# Nanobody design review: a bacterial type II toxin-antitoxin system RelE/ParE family toxin

Target sequence: MKKKAIYYEDRRNRRPVEKFINGFELKIKAKVLARIEFLEGRWQELRRPYVDALQEGLYELRVIFSGNQIRVIYAYMFSDYIVLLHGIIKKTREVPQEDMLKAKNRMNDFQMRFREGRIKLPKIE

Starting nanobody, numbered sequentially along the chain: QVQLQESGGGLVQAGGSLRLSCAVSGSAVSNNFMDWYRQAPGKQRELVASLLISGLALYADSVKGRFTITRDNAKNTVYLQMNSLKPEDTAVYYCHAWVLPPYGPRDFEEYWGQGTQVTVSS

The predicted pose of the binder on its target:
Amino acid sequence: MKKKAIYYEDRRNRRPVEKFINGFELKIKAKVLARIEFLEGRWQELRRPYVDALQEGLYELRVIFSGNQIRVIYAYMFSDYIVLLHGIIKKTREVPQEDMLKAKNRMNDFQMRFREGRIKLPKIE
Amino acid sequence: QVQLQESGGGLVQAGGSLRLSCAVSGSAVSNNFMDWYRQAPGKQRELVASLLISGLALYADSVKGRFTITRDNAKNTVYLQMNSLKPEDTAVYYCHAWVLPPYGPRDFEEYWGQGTQVTVSS
């Protein structure tokens, strides 16, 4: 069963993960986007080291490229969606607590606004 | 075993067009992330175009508007249409695939073709 990846959007309509991805050179951007598409189609099949469960419903998508450790923190939300919450580049094994907190706050913000009827989800085809 | 075979390279005058083909065996192109890379003499191999499973195409700035990546699922082939060719497009062009095998490793595996030479004369 396929899910749709969407970007977290803050109250000022900014999309931090989209900006993060668009900041990469073409080769890296293509690989990150390819991994997101793979996640959409095969989310039930993915395991370590490509994804990992973090805490409190957060997950990380791992993209390794030329020594760069790219992480996209995401959550399964709204039944059929994968919400991309926060992107980081790191050289350590663990996601720093400040990045975890940022992702958690974004997840809670988006959930709250969805319950308030303030989020319009794109159609799944 | 996944195999990629390029064809369609050759000598062409500046302003001309060529279409490169990449025949794929051992995997369906519709399930793969397909790329074209090129390597000019004395330079590093660079990504030229990428075609995602969704059909989204990405291009290097140097070829946007001139090159088009497509696939034909029935022929299991990926194409690179190259228009308005310039001498700086002269390179060996490589087909490249990211394939997730149905069994074994749970990451994409990279496969490369042998390359096809494109020479653009002024």

All structures were computed, and every binding outcome is a prediction drawn from a modeled interface rather than a measurement.

## Histidine in place of Leu52, tyrosine in place of Trp98

With His52 in CDR2 and Tyr98 in CDR3, predicted binding was sharply reduced from the starting baseline. Leu52 had rested against the target's helical Leu33, Ala34 and Glu37, and Trp98 against its Lys31 and Ala34. The candidate could not be placed reliably, so a loss of hydrophobic packing is only an inference.

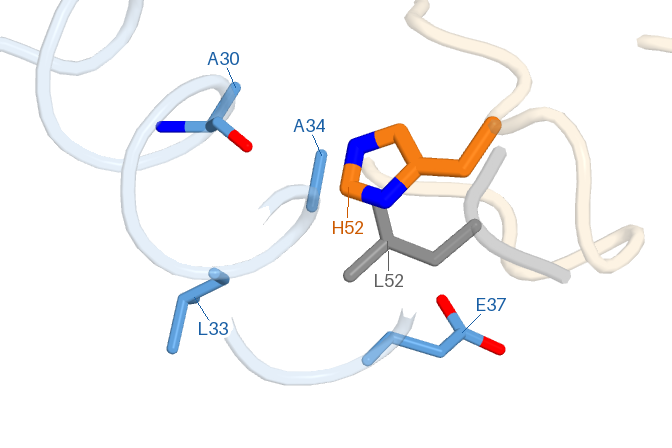
Histidine (orange) in place of Leu52 (gray), with target Ala30, Leu33, Ala34 and Glu37 (blue). Dashes in these pictures mark polar contacts in a single prediction; a bond that most other predictions lack is treated as absent in the text.

## Glutamate in place of Asp107

Glu107 in CDR3 left predicted binding essentially unchanged and was not kept. The longer acid preserved packing and a backbone hydrogen bond with target Tyr50, but traded a salt bridge to target Arg35 for contact with target Pro49.

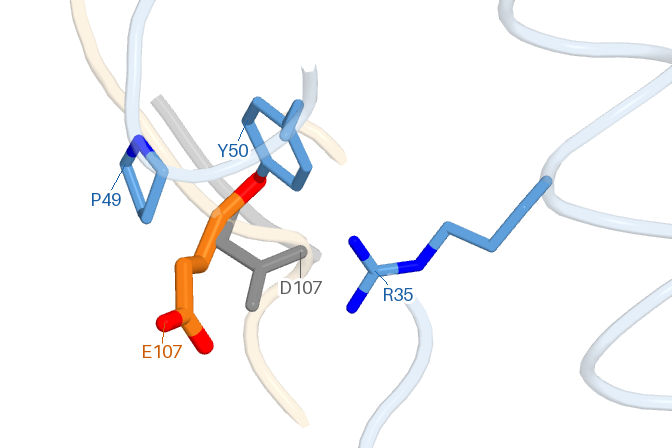
Glutamate in place of Asp107, with target Arg35, Pro49 and Tyr50.

## Aspartate in place of Glu109

Predicted affinity increased with Asp109 in CDR3, and this candidate became the baseline. Neither acid contacted the target consistently. Binder Leu58 gained packing against target Leu33, but the contacts offer no direct explanation.

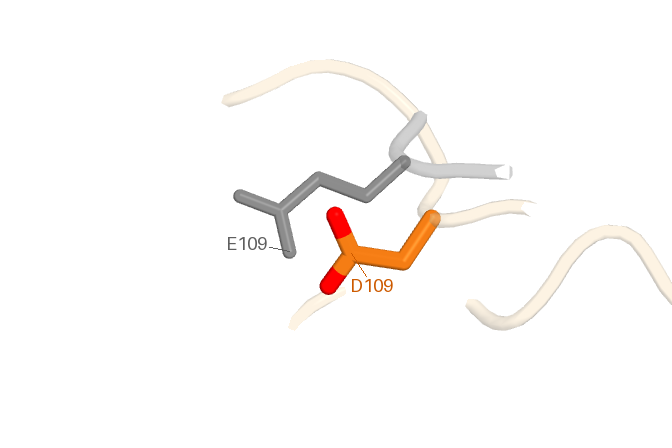
Aspartate in place of Glu109, with no target residue close enough to show.

## Tyrosine in place of Leu58, glutamate in place of Arg106

Tyr58 in CDR2 and Glu106 in CDR3 were predicted to impair binding severely. Leu58 had covered the target's nonpolar Leu26, Ala30 and Leu33, while Arg106 only grazed its Phe38 and Tyr50. No dependable pose emerged, leaving both the bulkier ring and the charge reversal under suspicion.

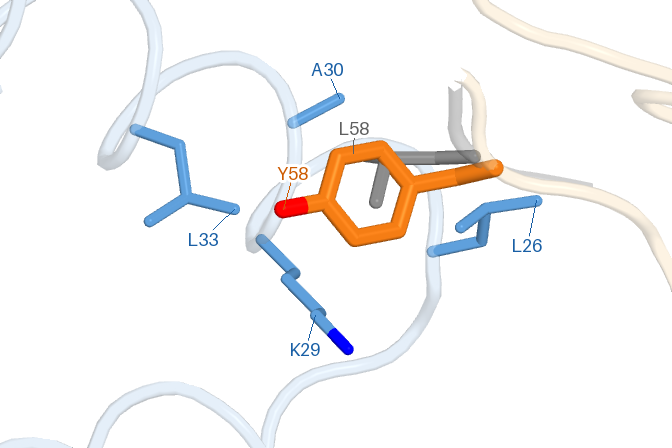
Tyrosine in place of Leu58, with target Leu26, Ala30 and Leu33.

## Arginine in place of Pro105, glutamate in place of Phe108

Predicted binding was improved by Arg105 and Glu108, and both CDR3 mutations were kept. Phe108 had scarcely reached target Ala34, whereas Glu108 formed a salt bridge with target Lys31. Position 105 exchanged packing against target Arg47 for a light touch on target Tyr50. The charge pair is a plausible cause, though it was not isolated.

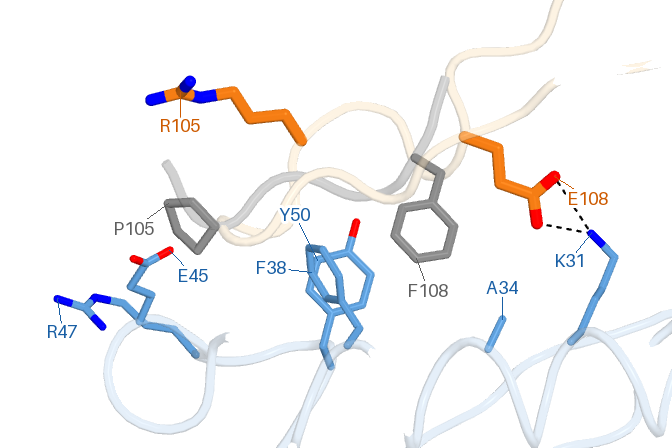
Glutamate in place of Phe108 and arginine in place of Pro105, with target Lys31, Arg47 and Tyr50.

## Aspartate in place of Leu52, lysine in place of Leu58

With Asp52 and Lys58, predicted affinity decreased steeply. Both leucines had leaned on target Leu33, and the candidate found no convincing orientation. Burying charges against that nonpolar surface would probably be costly.

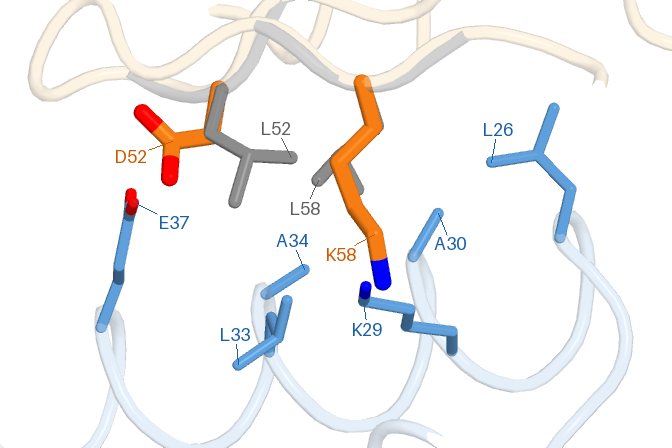
Aspartate in place of Leu52 and lysine in place of Leu58, overlaid on the baseline pose, with target Ala30, Leu33 and Glu37.

## Tyrosine in place of Leu52, alanine in place of Gly104

Predicted binding was greatly reduced with Tyr52 and CDR3's Ala104. Tyrosine touched more of the helix than leucine had and hydrogen-bonded to the backbone of target Ala30. However, framework Leu47 lost target Lys27, and position 104 lost its faint contacts around target Pro49. The ring may have displaced the binder despite adding contacts.

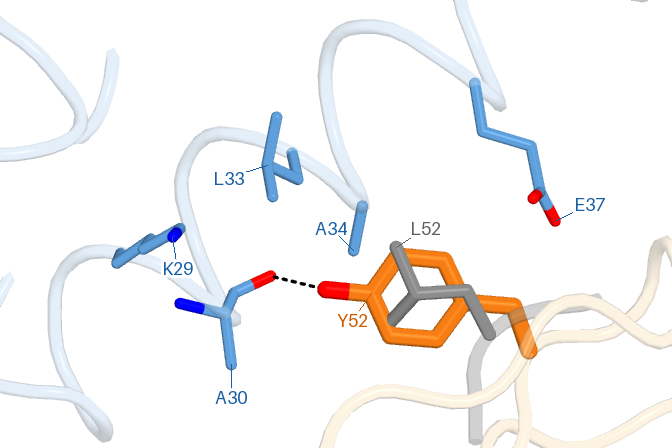
Tyrosine in place of Leu52, with target Ala30, Leu33, Ala34 and Glu37.

## Isoleucine in place of Ser50

Ile50 in CDR2 was predicted to impair binding. It packed against target Ala30, which serine had only brushed, and binder Leu58 picked up target Lys29. These added contacts do not explain the decline.

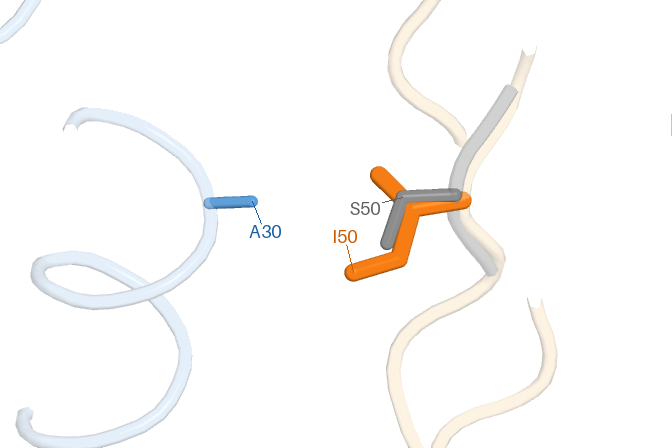
Isoleucine in place of Ser50, with target Ala30.

## Leucine in place of Tyr103

With Leu103 in CDR3, predicted binding was about the same, and the baseline stood. Tyrosine had skimmed target Glu45, Arg48 and Tyr50. Leucine sat more closely against target Glu45, Leu46 and Tyr50, without evident benefit.

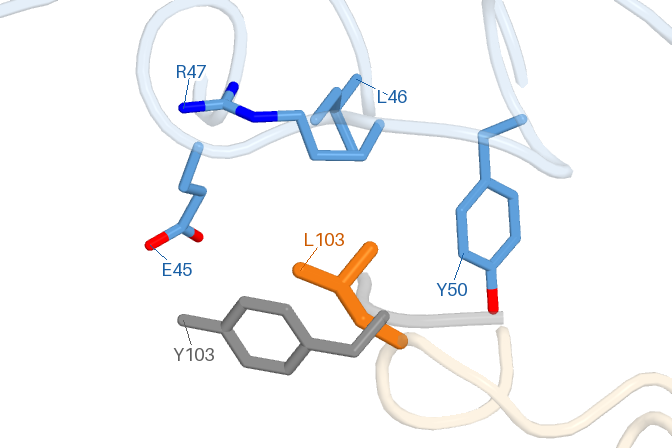
Leucine in place of Tyr103, with target Glu45, Leu46 and Tyr50.

## Glutamate in place of Asp107, on a later baseline

Glu107 again left predicted binding unchanged and was set aside. In this baseline Asp107 only grazed target Arg35 and Tyr50, so glutamate's lack of any stable contact probably cost little.

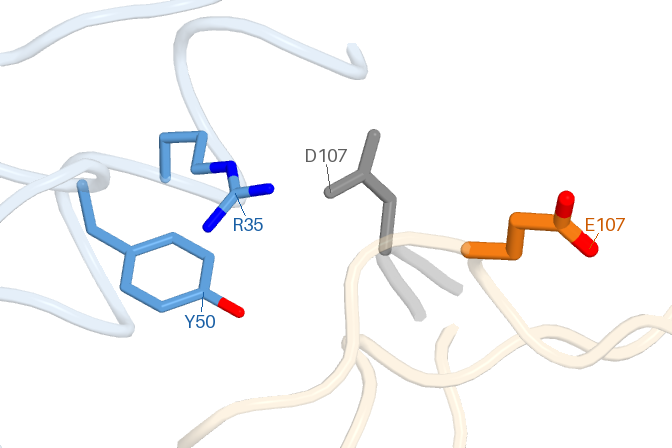
Glutamate in place of Asp107, with target Arg35 and Tyr50.

## Isoleucine in place of both Leu52 and Leu100

Predicted affinity decreased sharply with Ile52 and CDR3's Ile100. Position 52 lost target Leu33, while position 100 kept target Arg35 and Phe38 and added target Tyr50. Isoleucine branches nearer the backbone than leucine, so shape may matter here as well as hydrophobicity.

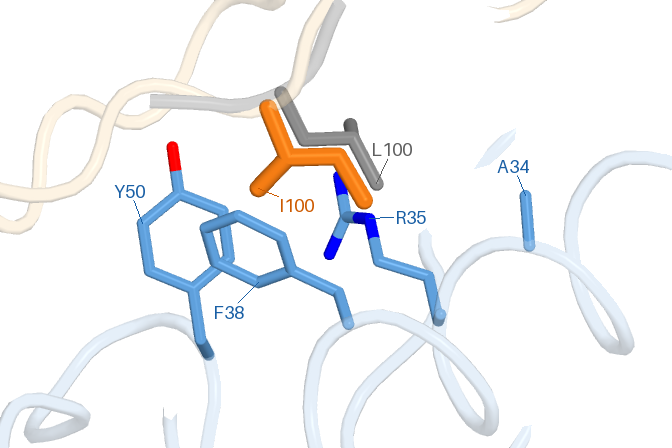
Isoleucine in place of Leu100, with target Arg35, Phe38 and Tyr50.

## Asparagine in place of Phe33, isoleucine in place of Pro102

Asn33 in CDR1 and Ile102 in CDR3 were predicted to improve binding and entered the baseline. Isoleucine retained proline's contact with target Phe38 and extended to target Arg42. Asparagine largely withdrew from target Ala34, which binder Leu52 now contacted, and binder Ile53 lost its backbone hydrogen bond to target Glu37. The new packing may have outweighed these losses.

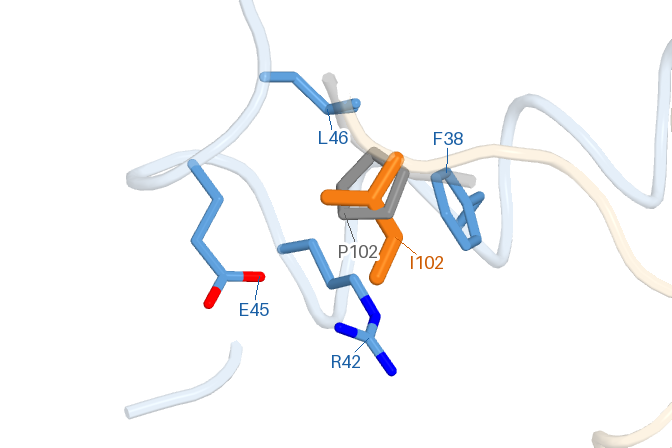
Isoleucine in place of Pro102, with target Phe38 and Arg42.

## Alanine in place of Ile102

Predicted binding held steady with Ala102, which was not adopted. Alanine hardly reached target Phe38 and Arg42, while binder Glu108 added packing against target Lys31. Isoleucine's bulk alone therefore seems unlikely to explain the preceding gain.

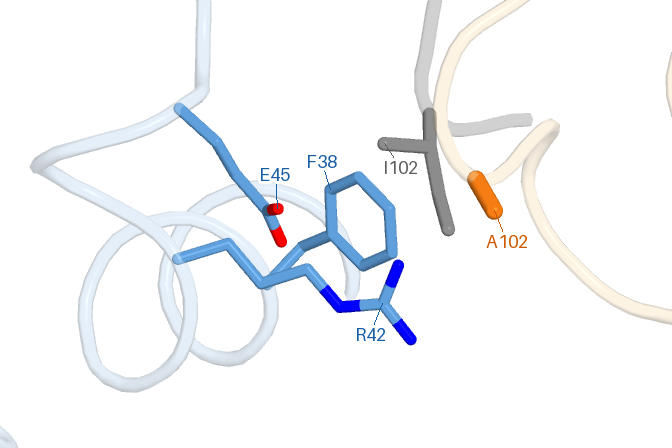
Alanine in place of Ile102, with target Phe38, Arg42 and Glu45.

## Isoleucine in place of Pro101, glycine in place of Tyr103

With Ile101 and Gly103 in CDR3, predicted affinity increased, and both were carried forward. Position 101 loosened its contact with target Tyr50, while position 103 kept a backbone hydrogen bond to it. Binder Ile102 gained target Glu45 and Leu46, and binder Asp107 regained its salt bridge with target Arg35. Removing a proline and adding a glycine may have freed the loop to settle.

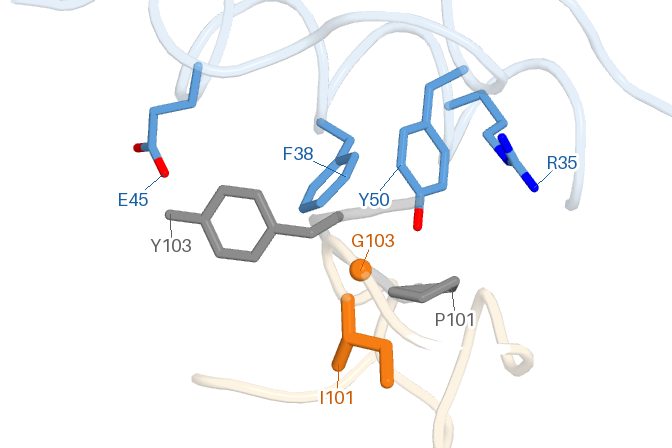
Isoleucine in place of Pro101 and glycine in place of Tyr103, with target Arg35, Phe38, Glu45 and Tyr50.

## Isoleucine in place of both Ser54 and Leu100

Predicted binding was reduced with Ile54 and Ile100. In CDR2, Ser54 had made side-chain and backbone hydrogen bonds to target Glu37, and both disappeared with the nonpolar replacement. Position 100 kept its partners, which points tentatively to the lost bonds.

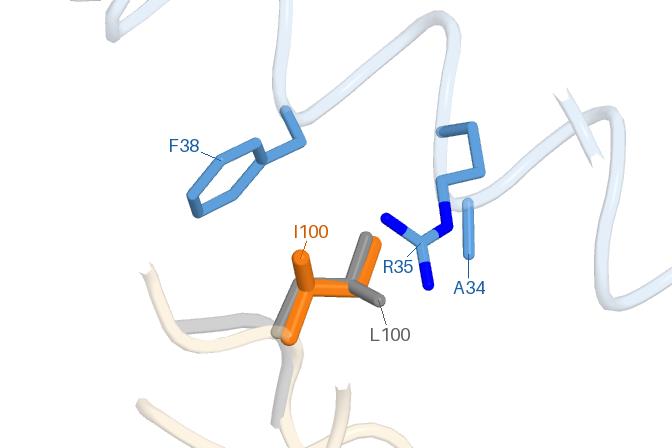
Isoleucine in place of Leu100, with target Ala34, Arg35 and Phe38.

## Proline in place of both Ile101 and Ile102

Restoring Pro101 and Pro102 was predicted to impair binding. Packing by position 102 across target Phe38, Arg42, Glu45 and Leu46 dwindled to a touch on Arg42, and binder Asp107 lost its salt bridge. Consecutive prolines may have held the loop too stiffly.

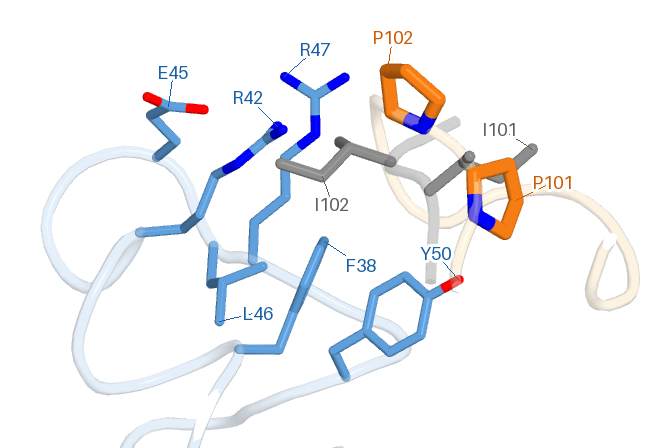
Prolines in place of Ile101 and Ile102, with target Phe38, Arg42, Glu45 and Leu46.

## Isoleucine in place of Ser50, on a later baseline

Ile50 left predicted binding roughly unchanged this time and was not kept. It packed against target Leu26 and Ala30, while binder Leu52 lost target Ala34. On neither baseline did extra bulk here help.

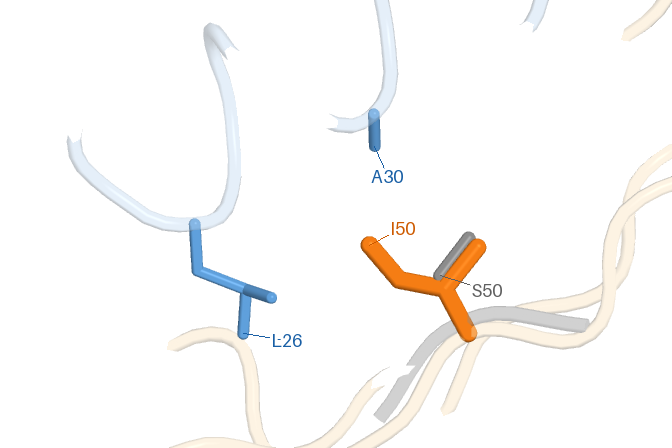
Isoleucine in place of Ser50, with target Leu26 and Ala30.

## Methionine in place of Leu52, glycine in place of Leu100

With Met52 and Gly100, predicted affinity decreased markedly. Methionine missed target Leu33, and glycine, having no side chain, gave up target Ala34 and Phe38. Binder Gly103 also lost its hydrogen bond to target Tyr50, suggesting that both loops had loosened.

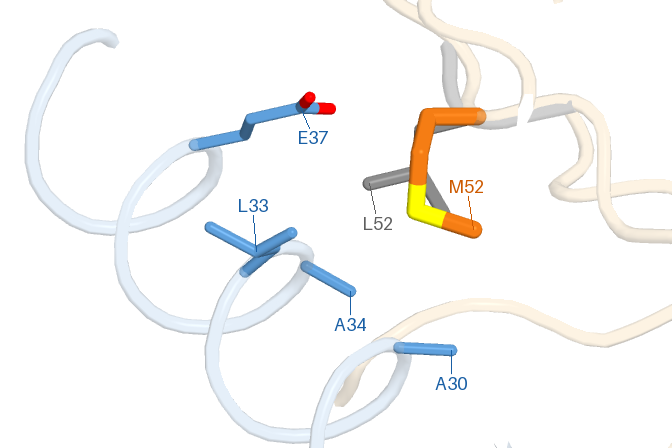
Methionine in place of Leu52, with target Leu33, Ala34 and Glu37.

## The resulting design

The best candidate carried Asn33, Ile101, Ile102, Gly103, Arg105, Glu108 and Asp109. Its predicted binding was greatly improved over the start, and its interface was modeled with confidence.

Final sequence: QVQLQESGGGLVQAGGSLRLSCAVSGSAVSNNNMDWYRQAPGKQRELVASLLISGLALYADSVKGRFTITRDNAKNTVYLQMNSLKPEDTAVYYCHAWVLIIGGRRDEDEYWGQGTQVTVSS

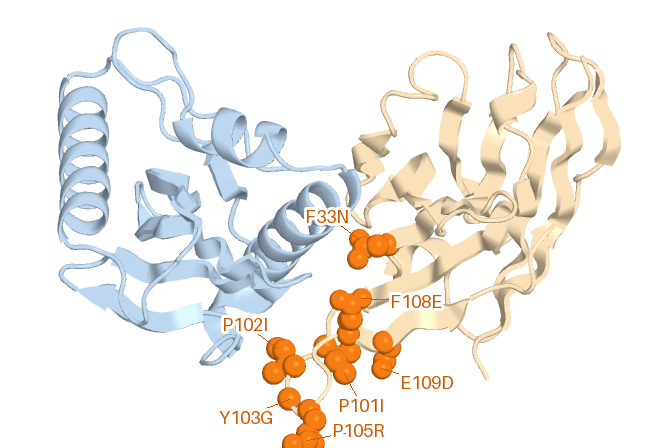
The final complex, with the target pale blue, the binder pale orange and the mutated side chains as orange spheres.

## What the predictions favor

Along the target's helix from Leu26 to Phe38, the predictions favored hydrophobic cover from binder Leu47, Leu52, Leu58, Trp98 and Leu100. Polar partners completed the fit: a small hydrogen-bonding serine at binder position 54 for target Glu37, and acids at 107 and 108 for target Arg35 and Lys31, respectively.

In CDR3, they favored a loop free of prolines at 101 and 102, with Gly103 hydrogen-bonding through its backbone to target Tyr50. Binder Ile102 covered target Phe38, Arg42, Glu45 and Leu46, although alanine was tolerated on an earlier baseline.

The predictions argue most strongly against replacing binder Leu52, since every such candidate fared far worse, though each carried a second mutation. With the same caveat, they discourage charge or an aromatic ring at 58, replacing Trp98 or Leu100, and losing the hydroxyl at 54. Added contact alone, as with isoleucine at 50, did not ensure better predicted binding.